Scientist: The target is a winged helix-turn-helix transcriptional regulator from Lachnospiraceae.

Target sequence: MSDTQIRILELLSVDIYLSAAKMAKQLGIAGRNVEANIKKLKEKGILIRHGSPKNGYWEIKYDKKSWD

Starting minibinder: SWKAWLYRAGDESGEVPRSDLDRFFRSLTTTGQLLLVLRYLNLVNQHRHAPPGERPAIRKKVDKAYREVRAALSPEAVPLFDKIAAMLDKLIAQ

Every structure and binding outcome here is computed rather than measured.

For the first trial, consider binder mutations L38Q and Q46Y. Do they raise, lower, or preserve binding?

Colleague: They sharply lower predicted binding. In the starting binder's third helix, L38 rests against target L9, E10 and S13, and Q46 against target I16, Y57 and E59. The variant has no reliable placement, and neither mutation can be blamed alone.

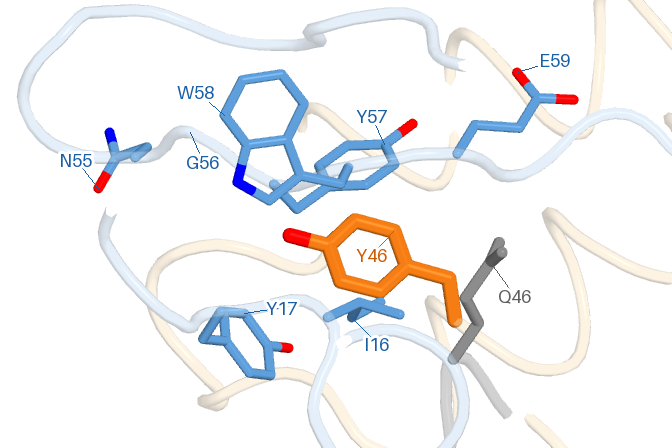
Q46Y near target I16, Y57 and E59, with the old side chain gray, the new one orange and target residues blue. Dashes in these pictures mark polar contacts in a single prediction; the text counts only contacts that most of the models share.

Scientist: Pick the word for binding with N42F and Q46V: stronger or weaker?

Colleague: Much weaker, in the prediction. Binder N42 hydrogen-bonds to the target backbone at L12, W58 and I60. Phenylalanine fills that site but lacks the amide for those bonds, a likely cost. Valine at 46 reaches only target I16.

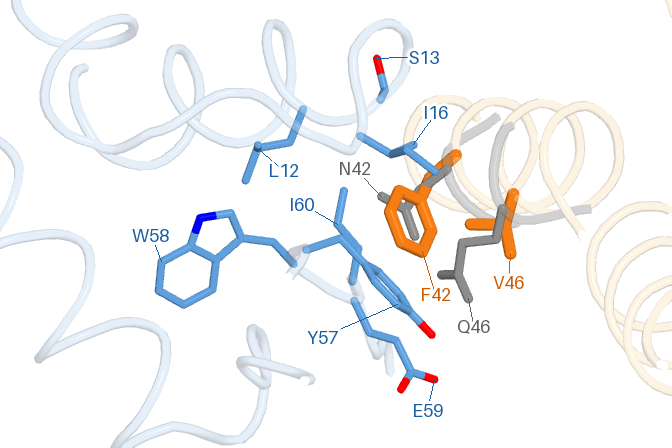
N42F and Q46V among target L12, I16, W58 and I60.

Scientist: Would N42M, L43V and N45F hurt how the binder sticks?

Colleague: Yes, they're predicted to hurt badly, leaving no dependable pose. Binder L43 only grazes target E59, but N45 bonds to the backbone of target S13. Removing both asparagines plausibly strips away the helix's polar anchors.

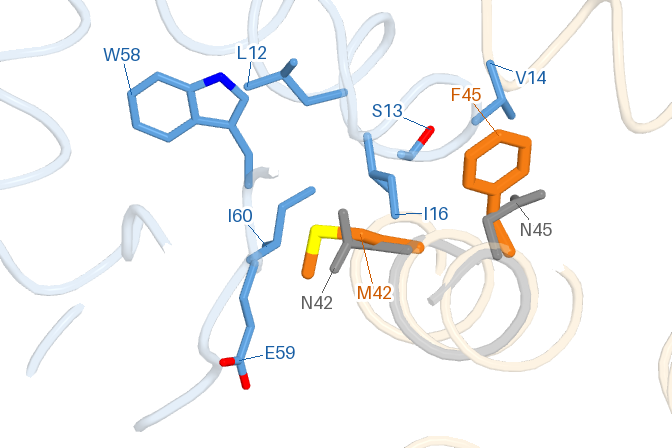
N42M and N45F laid onto the earlier pose, near target S13, V14 and W58.

Scientist: Consider N42S with H49F. What happens to binding?

Colleague: It rises in the prediction, making this the best design so far. The contacts don't explain why. Serine keeps its contacts with target S13 but loses the other backbone bonds, and F49 lacks histidine's steady contact with target Y17. Both mutations carry forward.

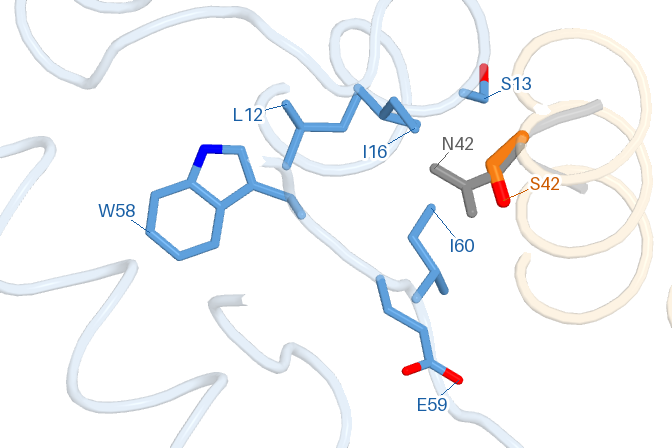
N42S beside target L12, S13, W58 and I60.

Scientist: Stronger or weaker with G32D and F49H?

Colleague: Predicted weaker, so neither is kept. Binder G32 only brushes target W67, whereas aspartate hydrogen-bonds to target Y62. However, binder R39 loses its bond to the backbone of target I60, and H49 scarcely reaches target Y17. The mutations' effects can't be separated.

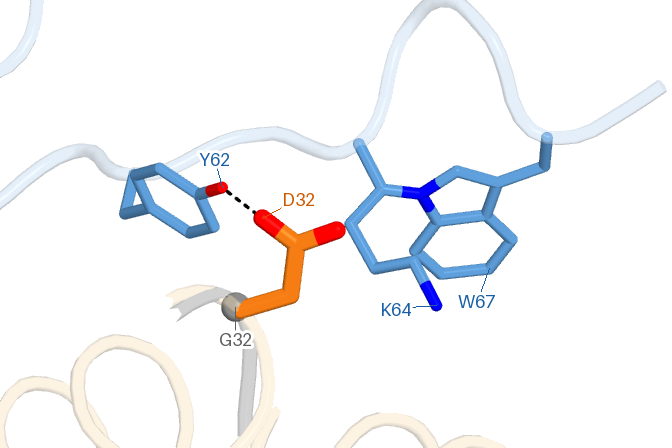
G32D near target Y62, K64 and W67.

Scientist: Would W2K, L35P and Q46D hurt?

Colleague: Yes, severely, by the prediction, which finds no convincing complex. Beforehand, W2 in the binder's first helix hydrogen-bonds to target E10, while L35 and Q46 touch target M1 and I16, respectively. Besides disturbing these contacts, the trial introduces a proline that may distort the third helix.

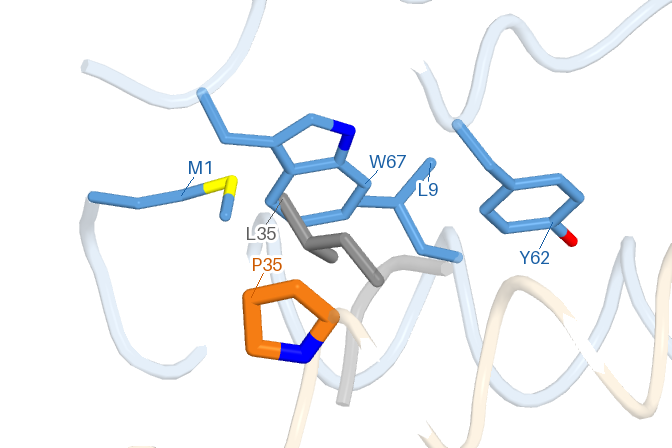
L35P near target M1, L9, Y62 and W67.

Scientist: Consider G32D, R39Q and S42N. Does binding rise, fall, or hold?

Colleague: It's predicted to rise, and all three carry forward into the best design so far. Binder N42 regains its bonds to the target backbone at L12, W58 and I60. D32 bonds to target Y62, and Q39 bonds to that residue's backbone, where arginine bonded to target I60's. Binder F49 also settles against target Y17. The added hydrogen bonds probably help, though no mutation earns sole credit.

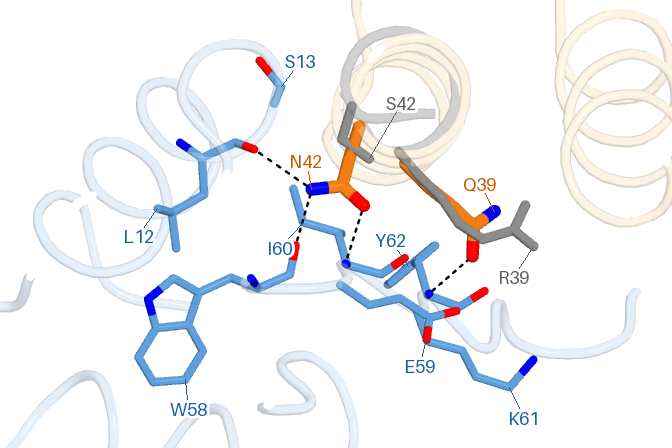
S42N and R39Q along target L12, W58, I60 and Y62.

Scientist: Which word fits L36I, L41Q and F49Y: stronger or weaker?

Colleague: Weaker, as modelled. Binder positions 36 and 49 still meet target Y62 and Y17, and Q41 turns a glancing contact with target S13 into a hydrogen bond. Losses elsewhere may outweigh that: binder W2 and N42 lose bonds to target E10 and S13, and N45 leaves target V14.

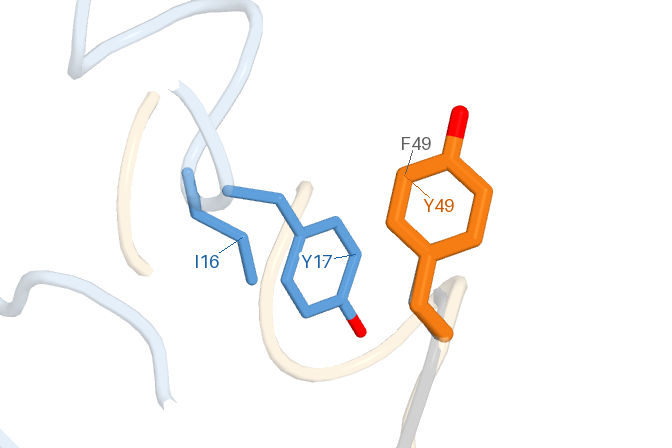
F49Y beside target I16 and Y17.

Scientist: Would Q39V and L41H loosen the binder's hold?

Colleague: Yes, that's the prediction. Histidine meets target S13 more fully than leucine, but valine's side chain cannot make glutamine's bond to the backbone of target Y62. Binder N42 again loses its bond to target S13, and N45 its contact with target V14. Any of these losses could contribute.

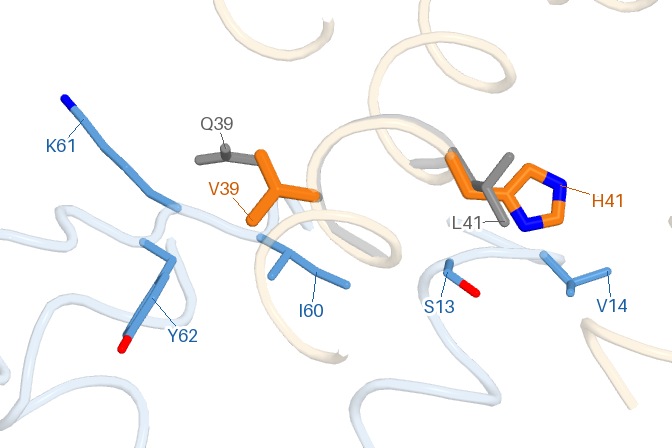
Q39V and L41H near target S13, V14, I60 and Y62.

Scientist: Consider Q39K and F49H. Do they raise, lower, or preserve binding?

Colleague: They roughly preserve predicted binding, so the best design so far stands. Lysine keeps the bond to the backbone of target Y62, and histidine still lies against target Y17, suggesting both can do their predecessors' jobs.

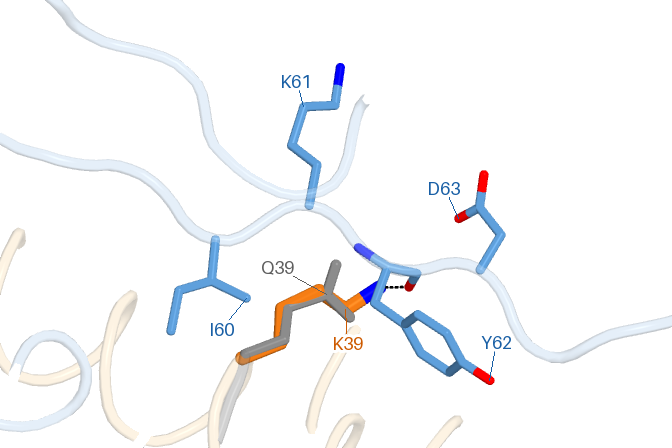
Q39K beside target I60, K61 and Y62.

Scientist: Is binding stronger or weaker with L35E and L36W?

Colleague: Far weaker, computationally, with no trustworthy pose. Both leucines lean on target Y62, and L35 also on target M1. A charge and a bulky ring may be more than this largely nonpolar patch accommodates.

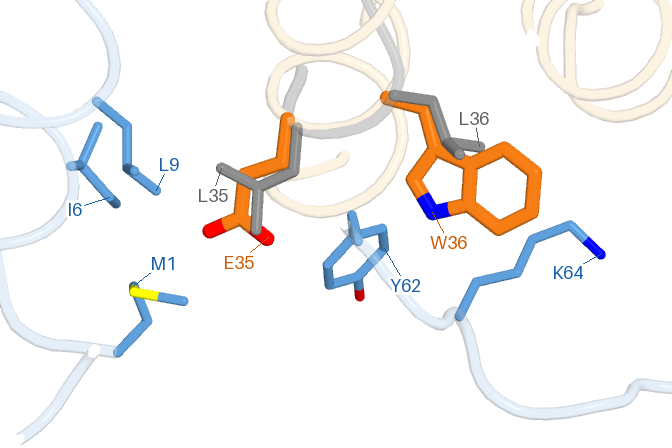
L35E and L36W laid onto the earlier pose, near target M1, L9 and Y62.

Scientist: Would L35I and N45Y hurt?

Colleague: Yes, they're expected to. Binder position 35 shifts from target M1 and Y62 to L9 and W67. Tyrosine spreads across target V14 through Y17 but gives up the backbone bond to target S13, while binder F49 loses target Y17. Broader packing apparently doesn't compensate.

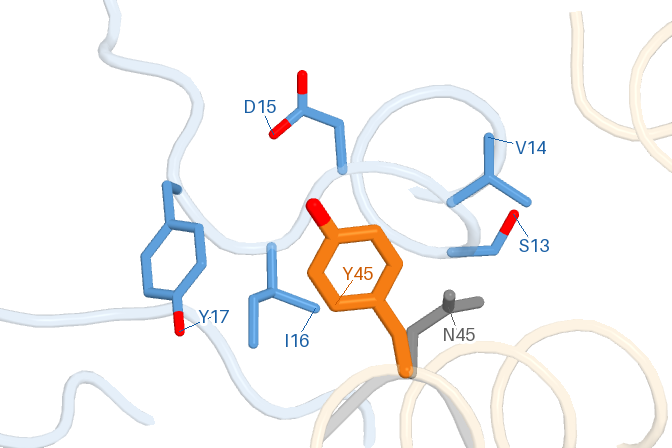
N45Y alongside target S13 through Y17.

Scientist: Consider Q39K, N45Q and K64R. Where does binding go?

Colleague: It stays about level in the prediction, and none is kept. Lysine again bonds to the backbone of target Y62. Q45 still touches target V14 without bonding to target S13, so that bond seems dispensable here. Binder position 64, in the fourth helix, makes no steady contact either way.

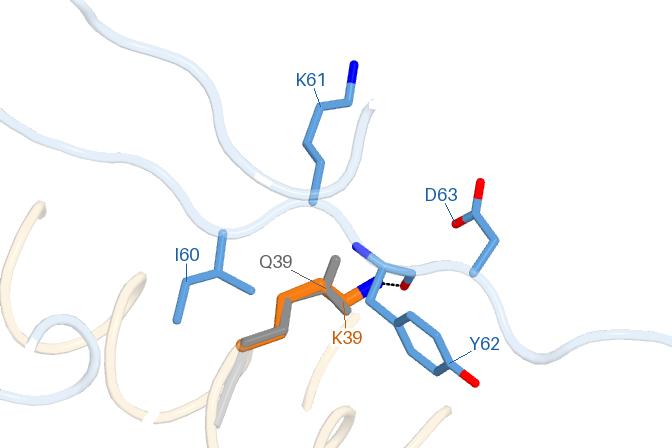
Q39K near target I60 through D63.

Scientist: Stronger or weaker for W5M with N42L?

Colleague: Predicted weaker, and the binder sits differently. Methionine loses tryptophan's contact with target V14. Leucine cannot reproduce asparagine's side-chain bonds and now lies against target L9, E10, S13, Y62 and W67. Either loss might prompt the shift.

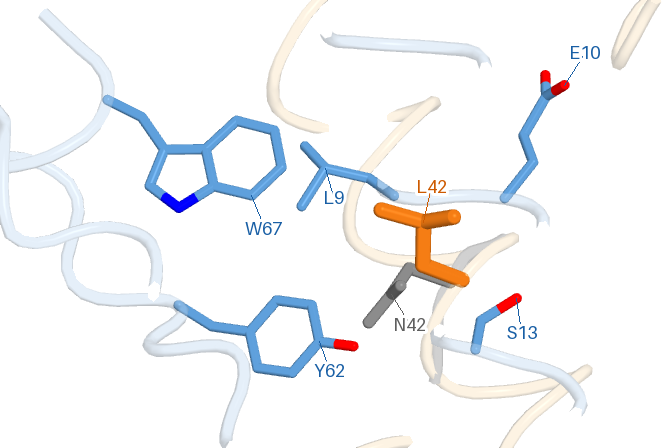
N42L near target L9, E10 and Y62, with the old binder laid onto the new pose.

Scientist: Would D32I, L38Q and K61Q hurt?

Colleague: Yes, greatly, the prediction says, and no clear arrangement emerges. Isoleucine removes the group that bonds to target Y62, while binder K61 only skims target E59. Both trials containing L38Q fare badly, hinting that glutamine fits poorly beside target L9, though it never appears alone.

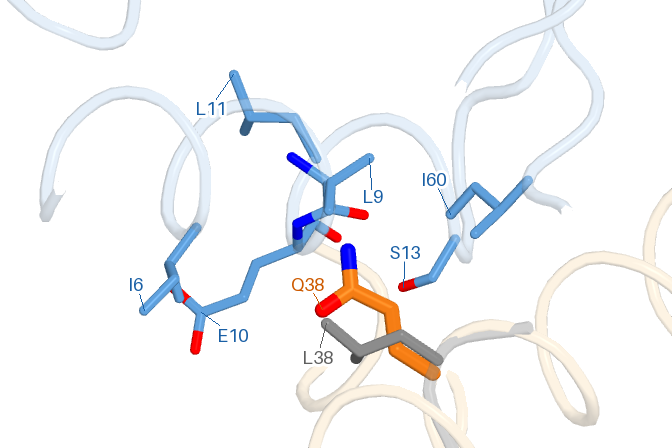
L38Q laid onto the earlier pose, near target L9, E10 and S13.

Scientist: Consider L36W, N42K and N45F. Is binding raised, lowered, or preserved?

Colleague: Steeply lowered in the prediction, with no credible pose. Both asparagines that bond to the target backbone are gone, and tryptophan may crowd target Y62, where leucine fits.

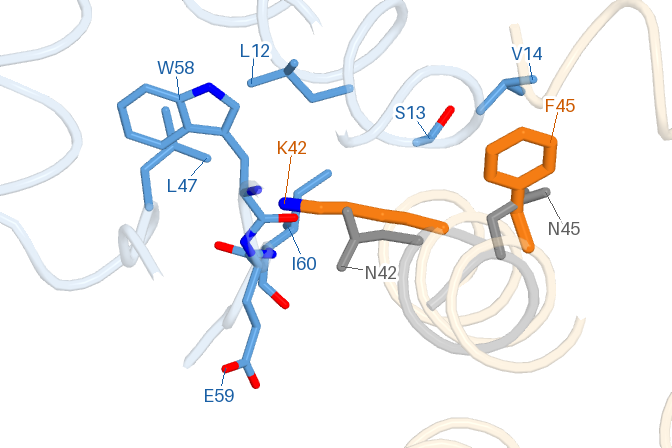
N42K and N45F laid onto the earlier pose, near target S13, W58 and I60.

Scientist: Pick a word for L35V, L38T and Q46I: stronger or weaker?

Colleague: Neither; predicted binding is about equal, so they aren't adopted. Valine retains target M1 and Y62 and adds L9. Threonine keeps leucine's partners, so position 38 seems to tolerate some polarity. Isoleucine adds target I16 and E59 to Y57, without evident overall gain.

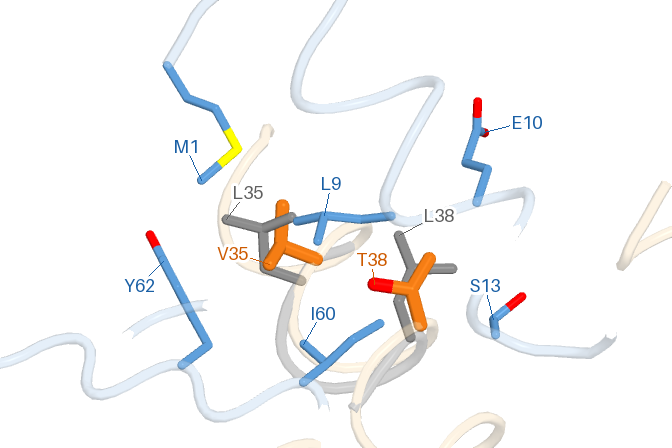
L38T and L35V among target M1, L9, E10, S13 and Y62.

Scientist: Would L35V and L41A hurt?

Colleague: No, the prediction shows no real effect. Valine still meets target M1 and Y62, and alanine, like leucine, hardly reaches target S13. Bulk at binder position 41 appears unnecessary.

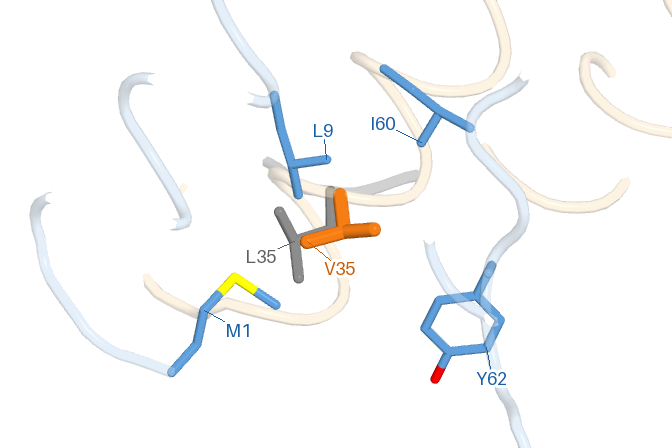
L35V near target M1, L9 and Y62.

Scientist: Which design is best overall?

Colleague: The one from the seventh trial, predicted to bind far better than the start, with a confidently modelled interface. It carries G32D, R39Q and H49F, with N42 restored.

Its sequence: SWKAWLYRAGDESGEVPRSDLDRFFRSLTTTDQLLLVLQYLNLVNQHRFAPPGERPAIRKKVDKAYREVRAALSPEAVPLFDKIAAMLDKLIAQ

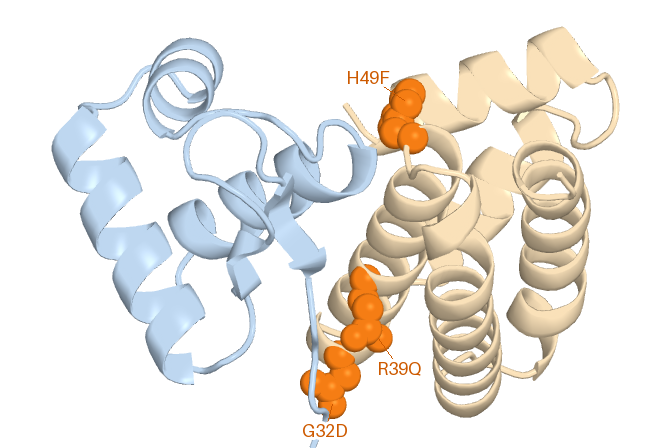
The final complex, target pale blue and binder pale orange, with side chains that differ from the start as orange spheres.

Scientist: What does this target want from a binder?

Colleague: The predictions favor a helix that hydrogen-bonds to the target's backbone, through asparagine at binder position 42 and glutamine or lysine at 39. Serine at 42 also appears in an improved variant, but every variant with a larger replacement fares worse. Aspartate at 32 bonds to target Y62, though its own benefit is unresolved.

Around these, they favor leucine or valine at 35, leucine at 36, leucine or threonine at 38, and an amide at 45. Phenylalanine or histidine at 49 covers target Y17, and the tryptophans at 2 and 5 meet target E10 and V14.

They disfavor proline or glutamate at 35, tryptophan at 36, glutamine at 38, valine at 39, glutamine or histidine at 41, and aromatic rings at 45. Each of these preferences is an inference from mutations made in combination.